Student: The target is an SMI1/KNR4 family protein from Eubacteriales: MDEEQKKRYHLLKEKNKRRLSDENWKNNTLFQECIDCFNNFEILSLESTEEIFNRLVESFPVTFYGSIDWSKFNGIINTEGMPYLYQTLNLKNKYYILWDMQNTPAIICDLFTILNNIYDVLAVSFNTWLLSLNENEIIEFYHGSKVTYGKLQK

The starting binder is a nanobody, numbered sequentially along its chain: QVQLQESGGGLVQAGGSLRLSCAVSGSLDSMISTDWYRQAPGKQRELVASLIGKYYPKYADSVKGRFTITRDNAKNTVYLQMNSLKPEDTAVYYCHAKRFSGNPDEPDYHYWGQGTQVTVSS

Computed backbone of the complex, before any changes:
């Protein structure tokens, strides 16, 4: 296989991977039910989603099993739950929605829409994170019942 | 533009029950909170109950265990169920809603109903 055939072969493989990935999450009923609740949102590529997760684990303390290690968190921590989020945070700010499920793209949406549809968001996976676009604030929904807010001390 | 209309007030004996309704002319899905306030003559208006988002009620200490706030999305209506009423609950009750504006350059919107009288006789 010459160099031009190798390049063409790799291009076709990448196009096929993207097509299959798109079809996989498009067939995920729980993911589709979640985005059906949203009006203004952006679906990221799986590549961009992986890059955001990589930055998350570089910026925040994480346990060996992949959750936020709150015992090592340097900043503001709040565990009062959903009313605190509604009453204290800027609901117009956009967040990444990050699911701990393979082949599930991240979504960008305003915090009000996310919280207002939180049960449809949480149904997609066991653990869900909301990461602010400046990547300084994180909300962890662990096992669908525990909610922890963190803001890094700069 | 959202309009709120309260109903269900009236005269009731102490120990009785009433259910207030707040009909909303828009979708409840855009509400950050929907709330009930009350104002007795010569007193400041006070928060009685708040439904934060869709699911998270909070109550004034004076009404906890007696009052329940709920909503019905299909009817675009918020309810205040008031049980074990006391003469001290006598007031005009107001529905209030805080609506998400969706625009970072705009404040959120606040709407008030006209009020409904509740009178609890001893």
């Amino acid at each position: 296989m010459d160099e031009e055939q190798k390049k063409r072969y790799h291009l076709l493989k990448e196009k096929n991977k993207r097509r299959l990935s798109d079809e996989n999450w498009k067939n995920n009923t729980l993911f589709q039910e979640c985005i059906d609740c949203f009006n203004n949102f952006e679906i990221l590529s799986l590549e961009s989603t992986e890059e955001i997760f990589n930055r998350l684990v570089e910026s925040f303390p994480v346990t060996f099993y992949g959750s936020i290690d709150w015992s090592k968190f340097n900043g503001i921590i709040n565990t009062e739950g959903m009313p605190y989020l509604y009453q204290t945070l800027n609901l117009k700010n956009k967040y990444y929605i990050l699911w701990d499920m393979q082949n599930t793209p991240a979504i960008i949406c305003d915090l009000f829409t996310i919280l207002n549809n939180i049960y449809d968001v949480l149904a997609v996976s066991f653990n869900t994170w909301l990461l602010s676009l400046n990547e300084n604030e994180i909300i962890e929904f662990y096992h669908g019942s525990k909610v922890t807010y963190g803001k890094l001390q700069k | 533009q959202v309009q709120l209309q309260e109903s269900g007030g009236g005269l009731v004996q102490a120990g009785g029950s009433l259910r207030l309704s707040c009909a909303v002319s828009g979708s409840l899905d855009s509400m950050i909170s929907t709330d009930w306030y009350r104002q007795a003559p010569g007193k400041q208006r006070e928060l009685v109950a708040s439904l934060i988002g869709k699911y998270y009620p909070k109550y004034a200490d004076s009404v906890k265990g007696r009052f329940t706030i709920t909503r019905d999305n299909a009817k675009n209506t918020v309810y205040l169920q008031m049980n074990s009423l006391k003469p001290e609950d006598t007031a005009v009750y107001y529905c209030h809603a805080k609506r998400f504006s969706g625009n970072p350059d705009e404040p959120d919107y606040h709407y008030w109903g006209q009020g409904t009288q509740v009178t609890v006789s001893s």

How does it sit?

Tutor: All structures and binding effects here are computed, not measured. The binder's CDR2 covers a largely helical patch: I52 lies against target P83, Y86 and Q87, Y56 against M82, P83 and Y86, and Y55 against Y119. Binder D29 and K54 hydrogen-bond to target N116. I32 in CDR1 and F100 in CDR3 share target L91 and F112, while binder S101, E106 and D108 surround target K92.

Student: True or false: I32V+Y55H would outperform this design, our incumbent.

Tutor: False, it is predicted to do far worse, with no reliable placement on the target. Valine shortens the side chain touching L91 and F112, and histidine offers target Y119 a smaller, more polar ring. Either could weaken hydrophobic contact.

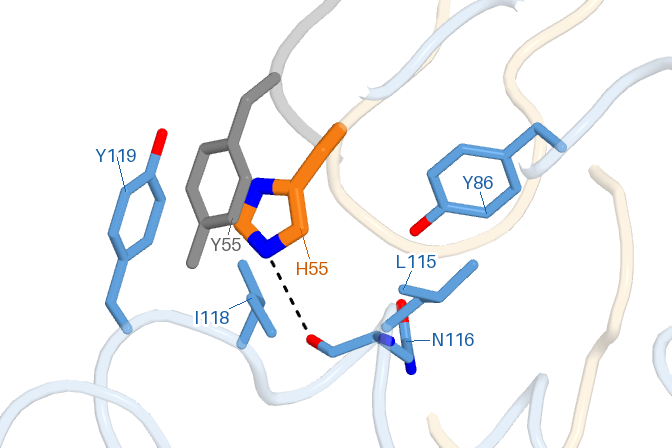
Y55H near target Y86, N116 and Y119, with the old side chain gray, the new one orange and target residues blue. The close-ups each come from a single predicted structure, whose polar contacts are dashed; the text follows the consensus of the predictions, so the two can differ.

Student: Is K54L+G102D bad news for binding?

Tutor: Yes, very bad in the prediction, which finds no convincing pose. Leucine cannot make K54's hydrogen bond to the target's N116 backbone, and aspartate may constrain CDR3 where glycine grazes K92. Their effects cannot be separated.

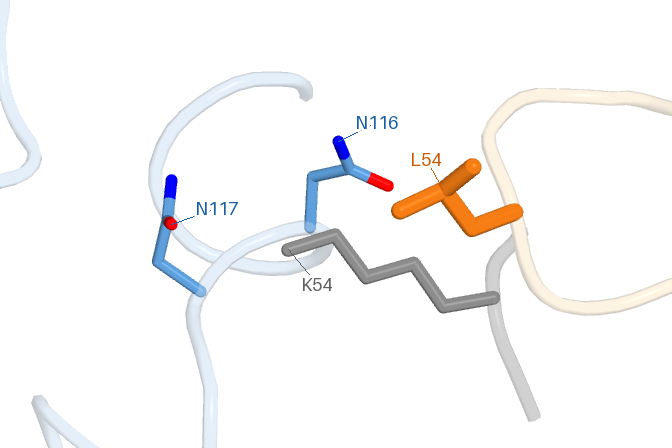
K54L beside target N116 and N117.

Student: Evaluate S30G+M31F against the incumbent.

Tutor: It probably matches it. Both CDR1 positions only brush target F112, before and after, so even the new aromatic ring finds little to grip.

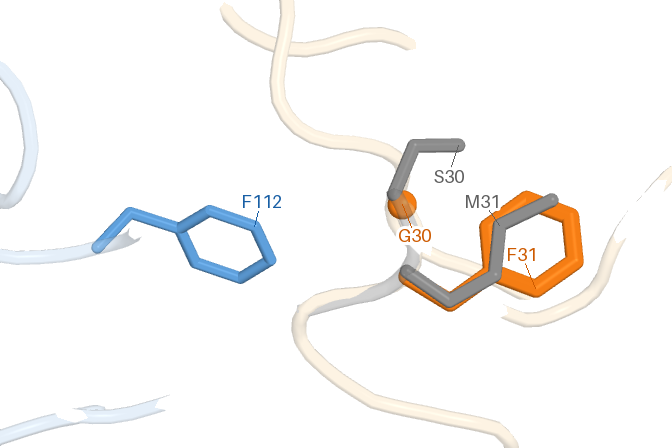
S30G+M31F beside target F112.

Student: Should S101D+P107G go into affinity maturation?

Tutor: Optional; predicted binding is about unchanged. D101 bonds to target K92 through its backbone, replacing serine's hydrogen bond. Position 107 loses its faint touch on K92, and binder E106 loses its backbone bond there. The loop seems to tolerate some rearrangement, and the starting design stays.

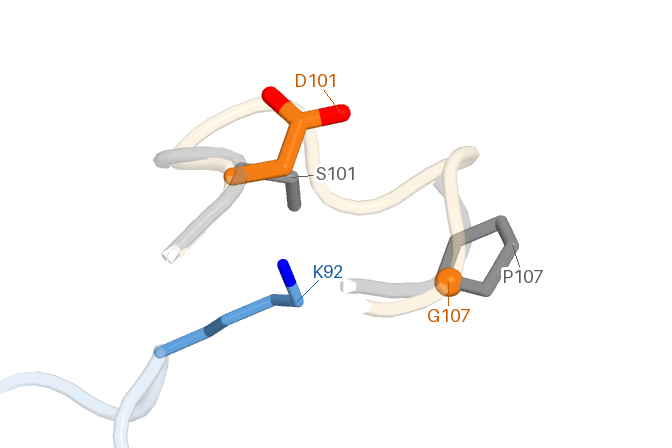
S101D+P107G around target K92.

Student: Give a verdict on K54N+F100M: tighter, looser or the same?

Tutor: Much looser by prediction, with no dependable pose. Asparagine may be too short to reach the target's N116 backbone as lysine does. Methionine also removes the flat ring lying against L91, K92, D110 and F112.

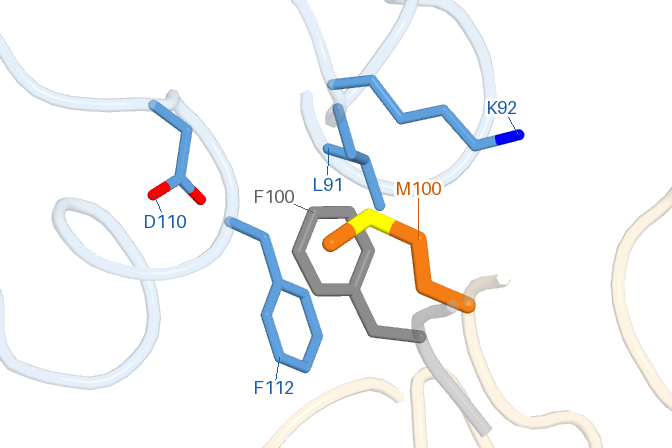
F100M among target L91, K92, D110 and F112.

Student: True or false: K58Q+F100Y would outperform the incumbent.

Tutor: True, it is predicted to bind better, and it becomes the incumbent. Binder K58 merely rests against target P83, whereas Q58 hydrogen-bonds to Q87. Y100 keeps the ring against L91, K92 and F112 and adds hydrogen bonds to D110 and the L91 backbone. Both plausibly satisfy nearby polar groups, so neither gets sole credit.

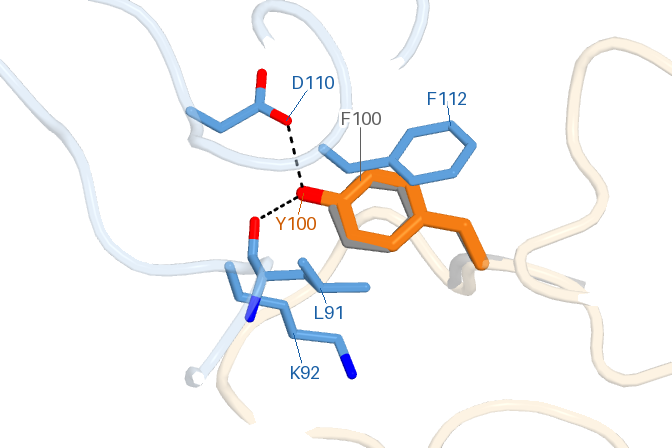
F100Y among target L91, K92, D110 and F112.

Student: Is D29E+G53P bad news?

Tutor: Yes, predicted binding is far worse, and the placement becomes uncertain. D29 bonds to target N116 through its backbone, which glutamate could in principle preserve. Proline restricts CDR2 where glycine just skims target Y86, making it a likely, though unproven, cause.

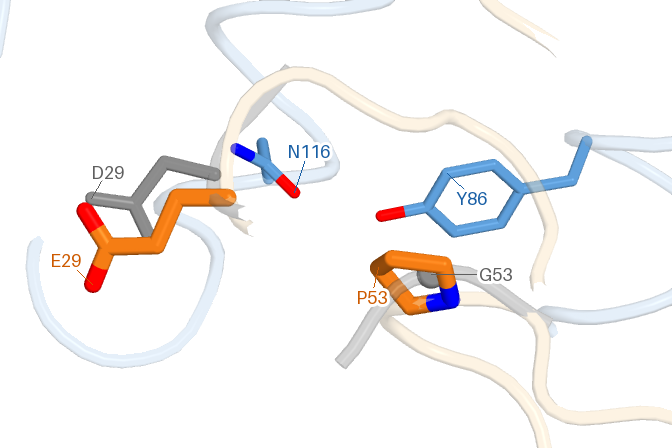
D29E+G53P near target Y86 and N116, with the variant laid onto the earlier design's pose.

Student: Evaluate S101K+P104N.

Tutor: It probably underperforms the incumbent. Serine's hydrogen bond to target K92 disappears, K101 finds no lasting partner, and binder Y100 loses its bond to the L91 backbone. Position 104 remains marginal. A positive charge may be unwelcome so near K92.

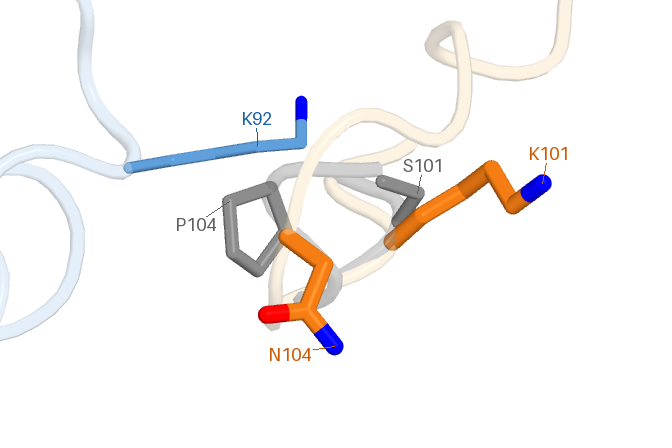
S101K+P104N around target K92.

Student: Should I52K+G102N go into maturation?

Tutor: No; it is predicted to undermine binding severely. K52 still meets target Y86 and Q87 but loses P83, and N102 gives up glycine's light touch on K92. Hydrogen bonds from binder K54, Y100 and S101 to target N116, L91 and K92, respectively, also vanish. A charge in isoleucine's largely hydrophobic seat may unsettle the wider interface.

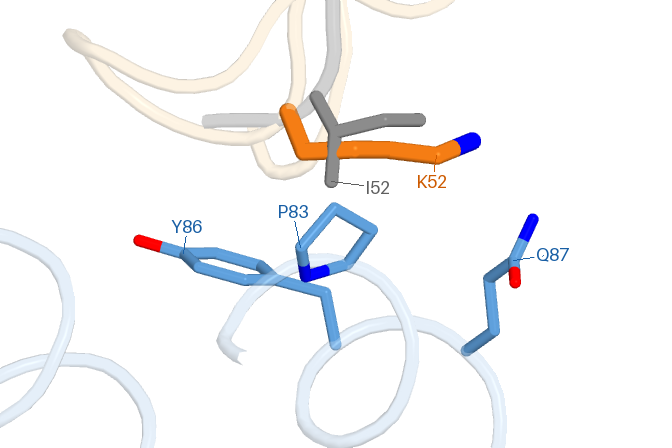
I52K beside target P83, Y86 and Q87.

Student: Your verdict on I32L+Y56I?

Tutor: Much looser in the prediction, with no trustworthy pose. Leucine changes the branching that meets target L91 and F112, while isoleucine removes the broad ring over M82, P83 and Y86. Both are hydrophobic, so shape apparently matters too.

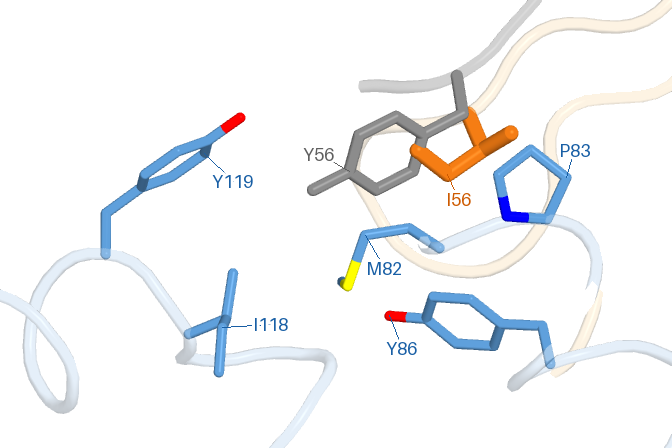
Y56I near target M82, P83 and Y86.

Student: True or false: Y56R+D108N would outperform the incumbent.

Tutor: False, it is expected to do far worse, and no clear binding arrangement emerges. Arginine brings a flexible, charged side chain to the patch at target M82, P83 and Y86. Asparagine removes the charge behind binder D108's salt bridge to target K92. Either could be costly.

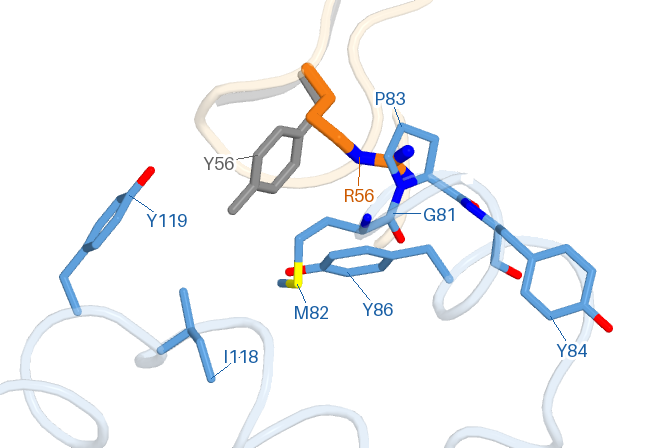
Y56R near target M82, P83 and Y86, with the variant laid onto the earlier design's pose.

Student: Is S30R+Y56G bad news?

Tutor: Yes, the predicted drop is large and the pose unresolved. Glycine strips away the side chain covering target M82, P83 and Y86, consistent with a need for the ring. Position 30 only grazes F112, though a bulky arginine there could contribute.

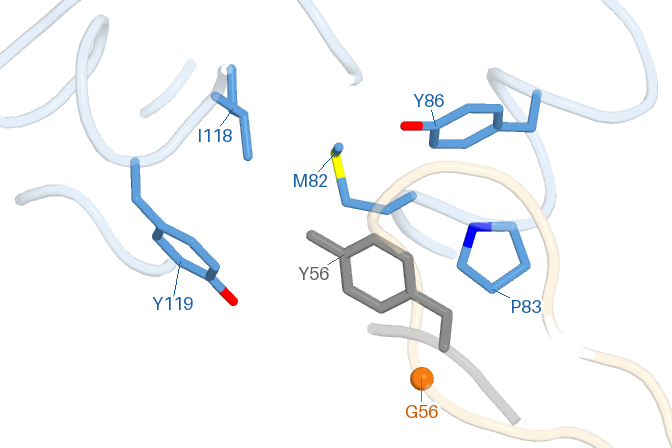
Y56G near target M82, P83 and Y86, with the variant laid onto the earlier design's pose.

Student: Evaluate G53A+D108S.

Tutor: It probably falls far below the incumbent, lacking a credible pose. Alanine adds a methyl near target Y86, where CDR2 may depend on glycine's size or backbone freedom. Serine also forfeits the salt bridge to K92.

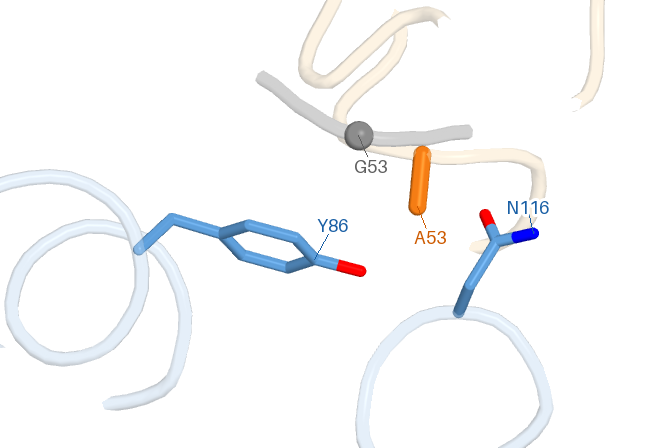
G53A near target Y86 and N116.

Student: Should G53S+Y100L go into maturation?

Tutor: No; it is predicted to weaken binding. S53 presses against target Y86 and hydrogen-bonds to Y86 and N116, but binder D29 and K54 lose their bonds to N116. L100 still touches L91, K92 and F112, without tyrosine's hydrogen bonds. A side chain can evidently fit at 53, perhaps at the expense of neighboring contacts.

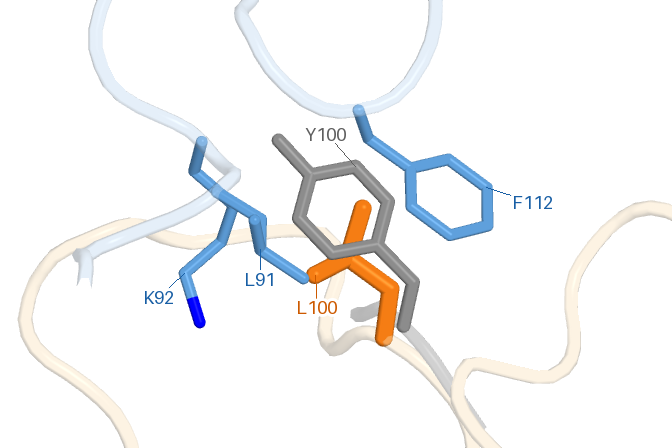
Y100L among target L91, K92 and F112, with the old binder laid onto the new pose.

Student: Your verdict on I52A+P107A?

Tutor: Predicted to be much looser, with no settled placement. Alanine probably cannot fill isoleucine's space against target P83, Y86 and Q87. P107 hardly meets K92, and glycine there is tolerated in an earlier step, so suspicion falls mainly on I52A.

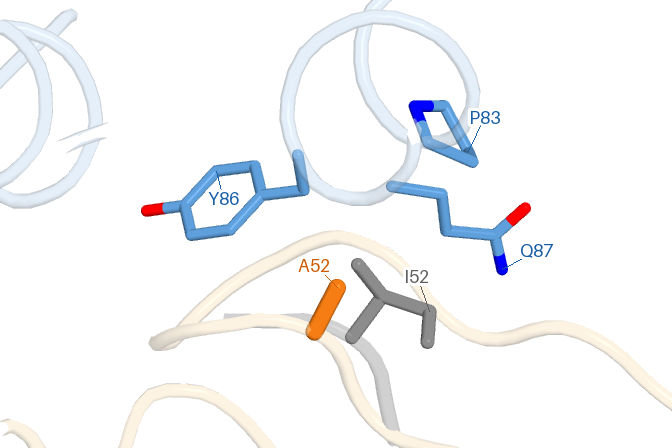
I52A beside target P83, Y86 and Q87.

Student: True or false: S101D+Y109P would outperform the incumbent.

Tutor: True, predicted binding improves, and this is the new incumbent. The contacts do not explain why. D101 swaps serine's bond to target K92 for a backbone one, position 109 has no persistent target contact either way, and Y100 loses its bond to the L91 backbone. Aspartate may complement K92's charge, or proline may steady CDR3. S101D with P107G only ties, so aspartate alone cannot be credited.

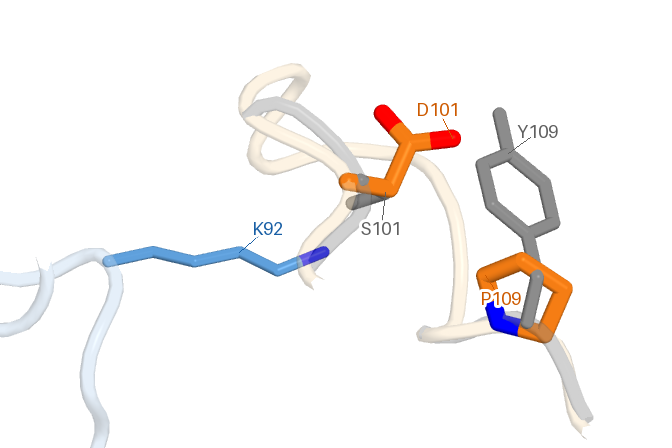
S101D+Y109P with target K92.

Student: Is K54R+Y56F bad news?

Tutor: No, neither good nor bad in the prediction, so the incumbent stays. Arginine preserves lysine's contact and hydrogen bond with target N116 and adds a bond to N117. Phenylalanine keeps M82, P83 and Y86 and also reaches Y119. The extra contacts bring no evident gain.

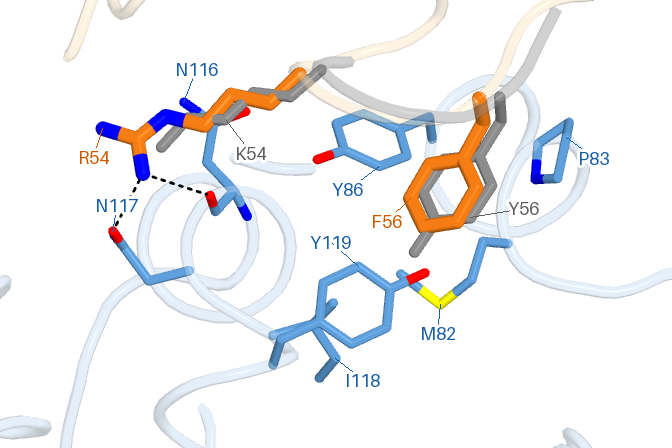
K54R+Y56F near target M82, P83, Y86, N116, N117 and Y119.

Student: Evaluate Y56F+D105T.

Tutor: It probably matches the incumbent, which stays. F56 again covers tyrosine's patch plus target Y119, and position 105 has no stable contact before or after. The ring at 56 seems to matter more than its hydroxyl.

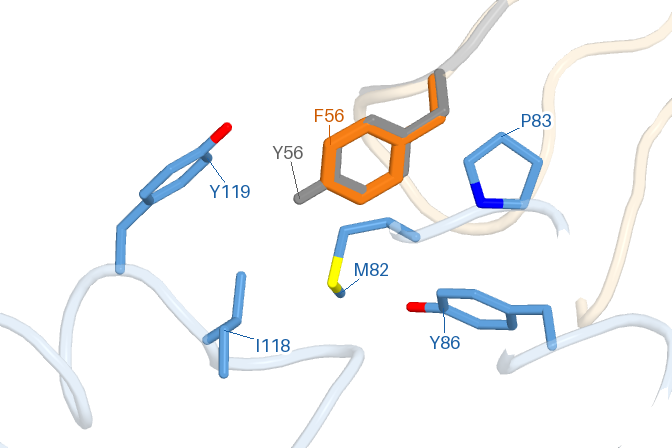
Y56F near target M82, P83, Y86 and Y119.

Student: Which design is best overall?

Tutor: The one carrying K58Q+F100Y+S101D+Y109P. It is predicted to bind better than the start, with moderate confidence in its interface: QVQLQESGGGLVQAGGSLRLSCAVSGSLDSMISTDWYRQAPGKQRELVASLIGKYYPQYADSVKGRFTITRDNAKNTVYLQMNSLKPEDTAVYYCHAKRYDGNPDEPDPHYWGQGTQVTVSS

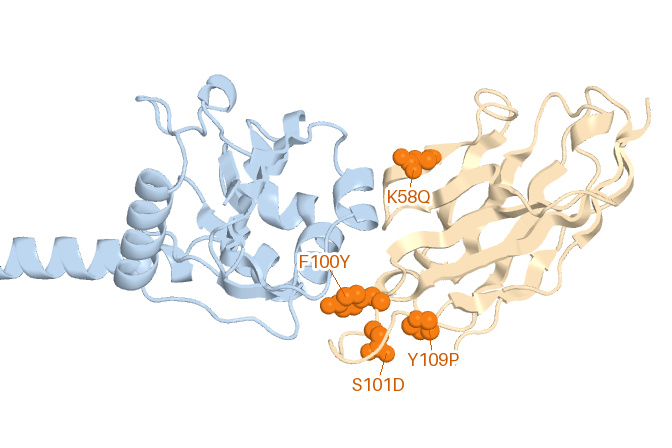
The final complex, with the target pale blue, the binder pale orange and side chains differing from the start as orange spheres.

Student: What does this target want from a binder?

Tutor: Every step pairs replacements, so single-position lessons are inferences. Against target M82, P83 and Y86, the predictions favor a sizeable hydrophobic side chain at binder position 52, like isoleucine, and an aromatic ring at 56. Around target N116, they favor keeping glycine at 53 and a long, basic hydrogen-bond donor at 54. Glutamine at 58 suits target Q87, and I32 and Y55 are best retained.

Tyrosine at binder position 100 covers target L91 and F112 while bonding to D110. Target K92 is best met by CDR3 backbone bonds and an acidic residue at 108, with D101 and P109 favored as a pair. The predictions discourage shrinking or charging the hydrophobic contacts, removing the rings at 56 or 100, neutralizing D108, and placing lysine at 101 beside the target's K92.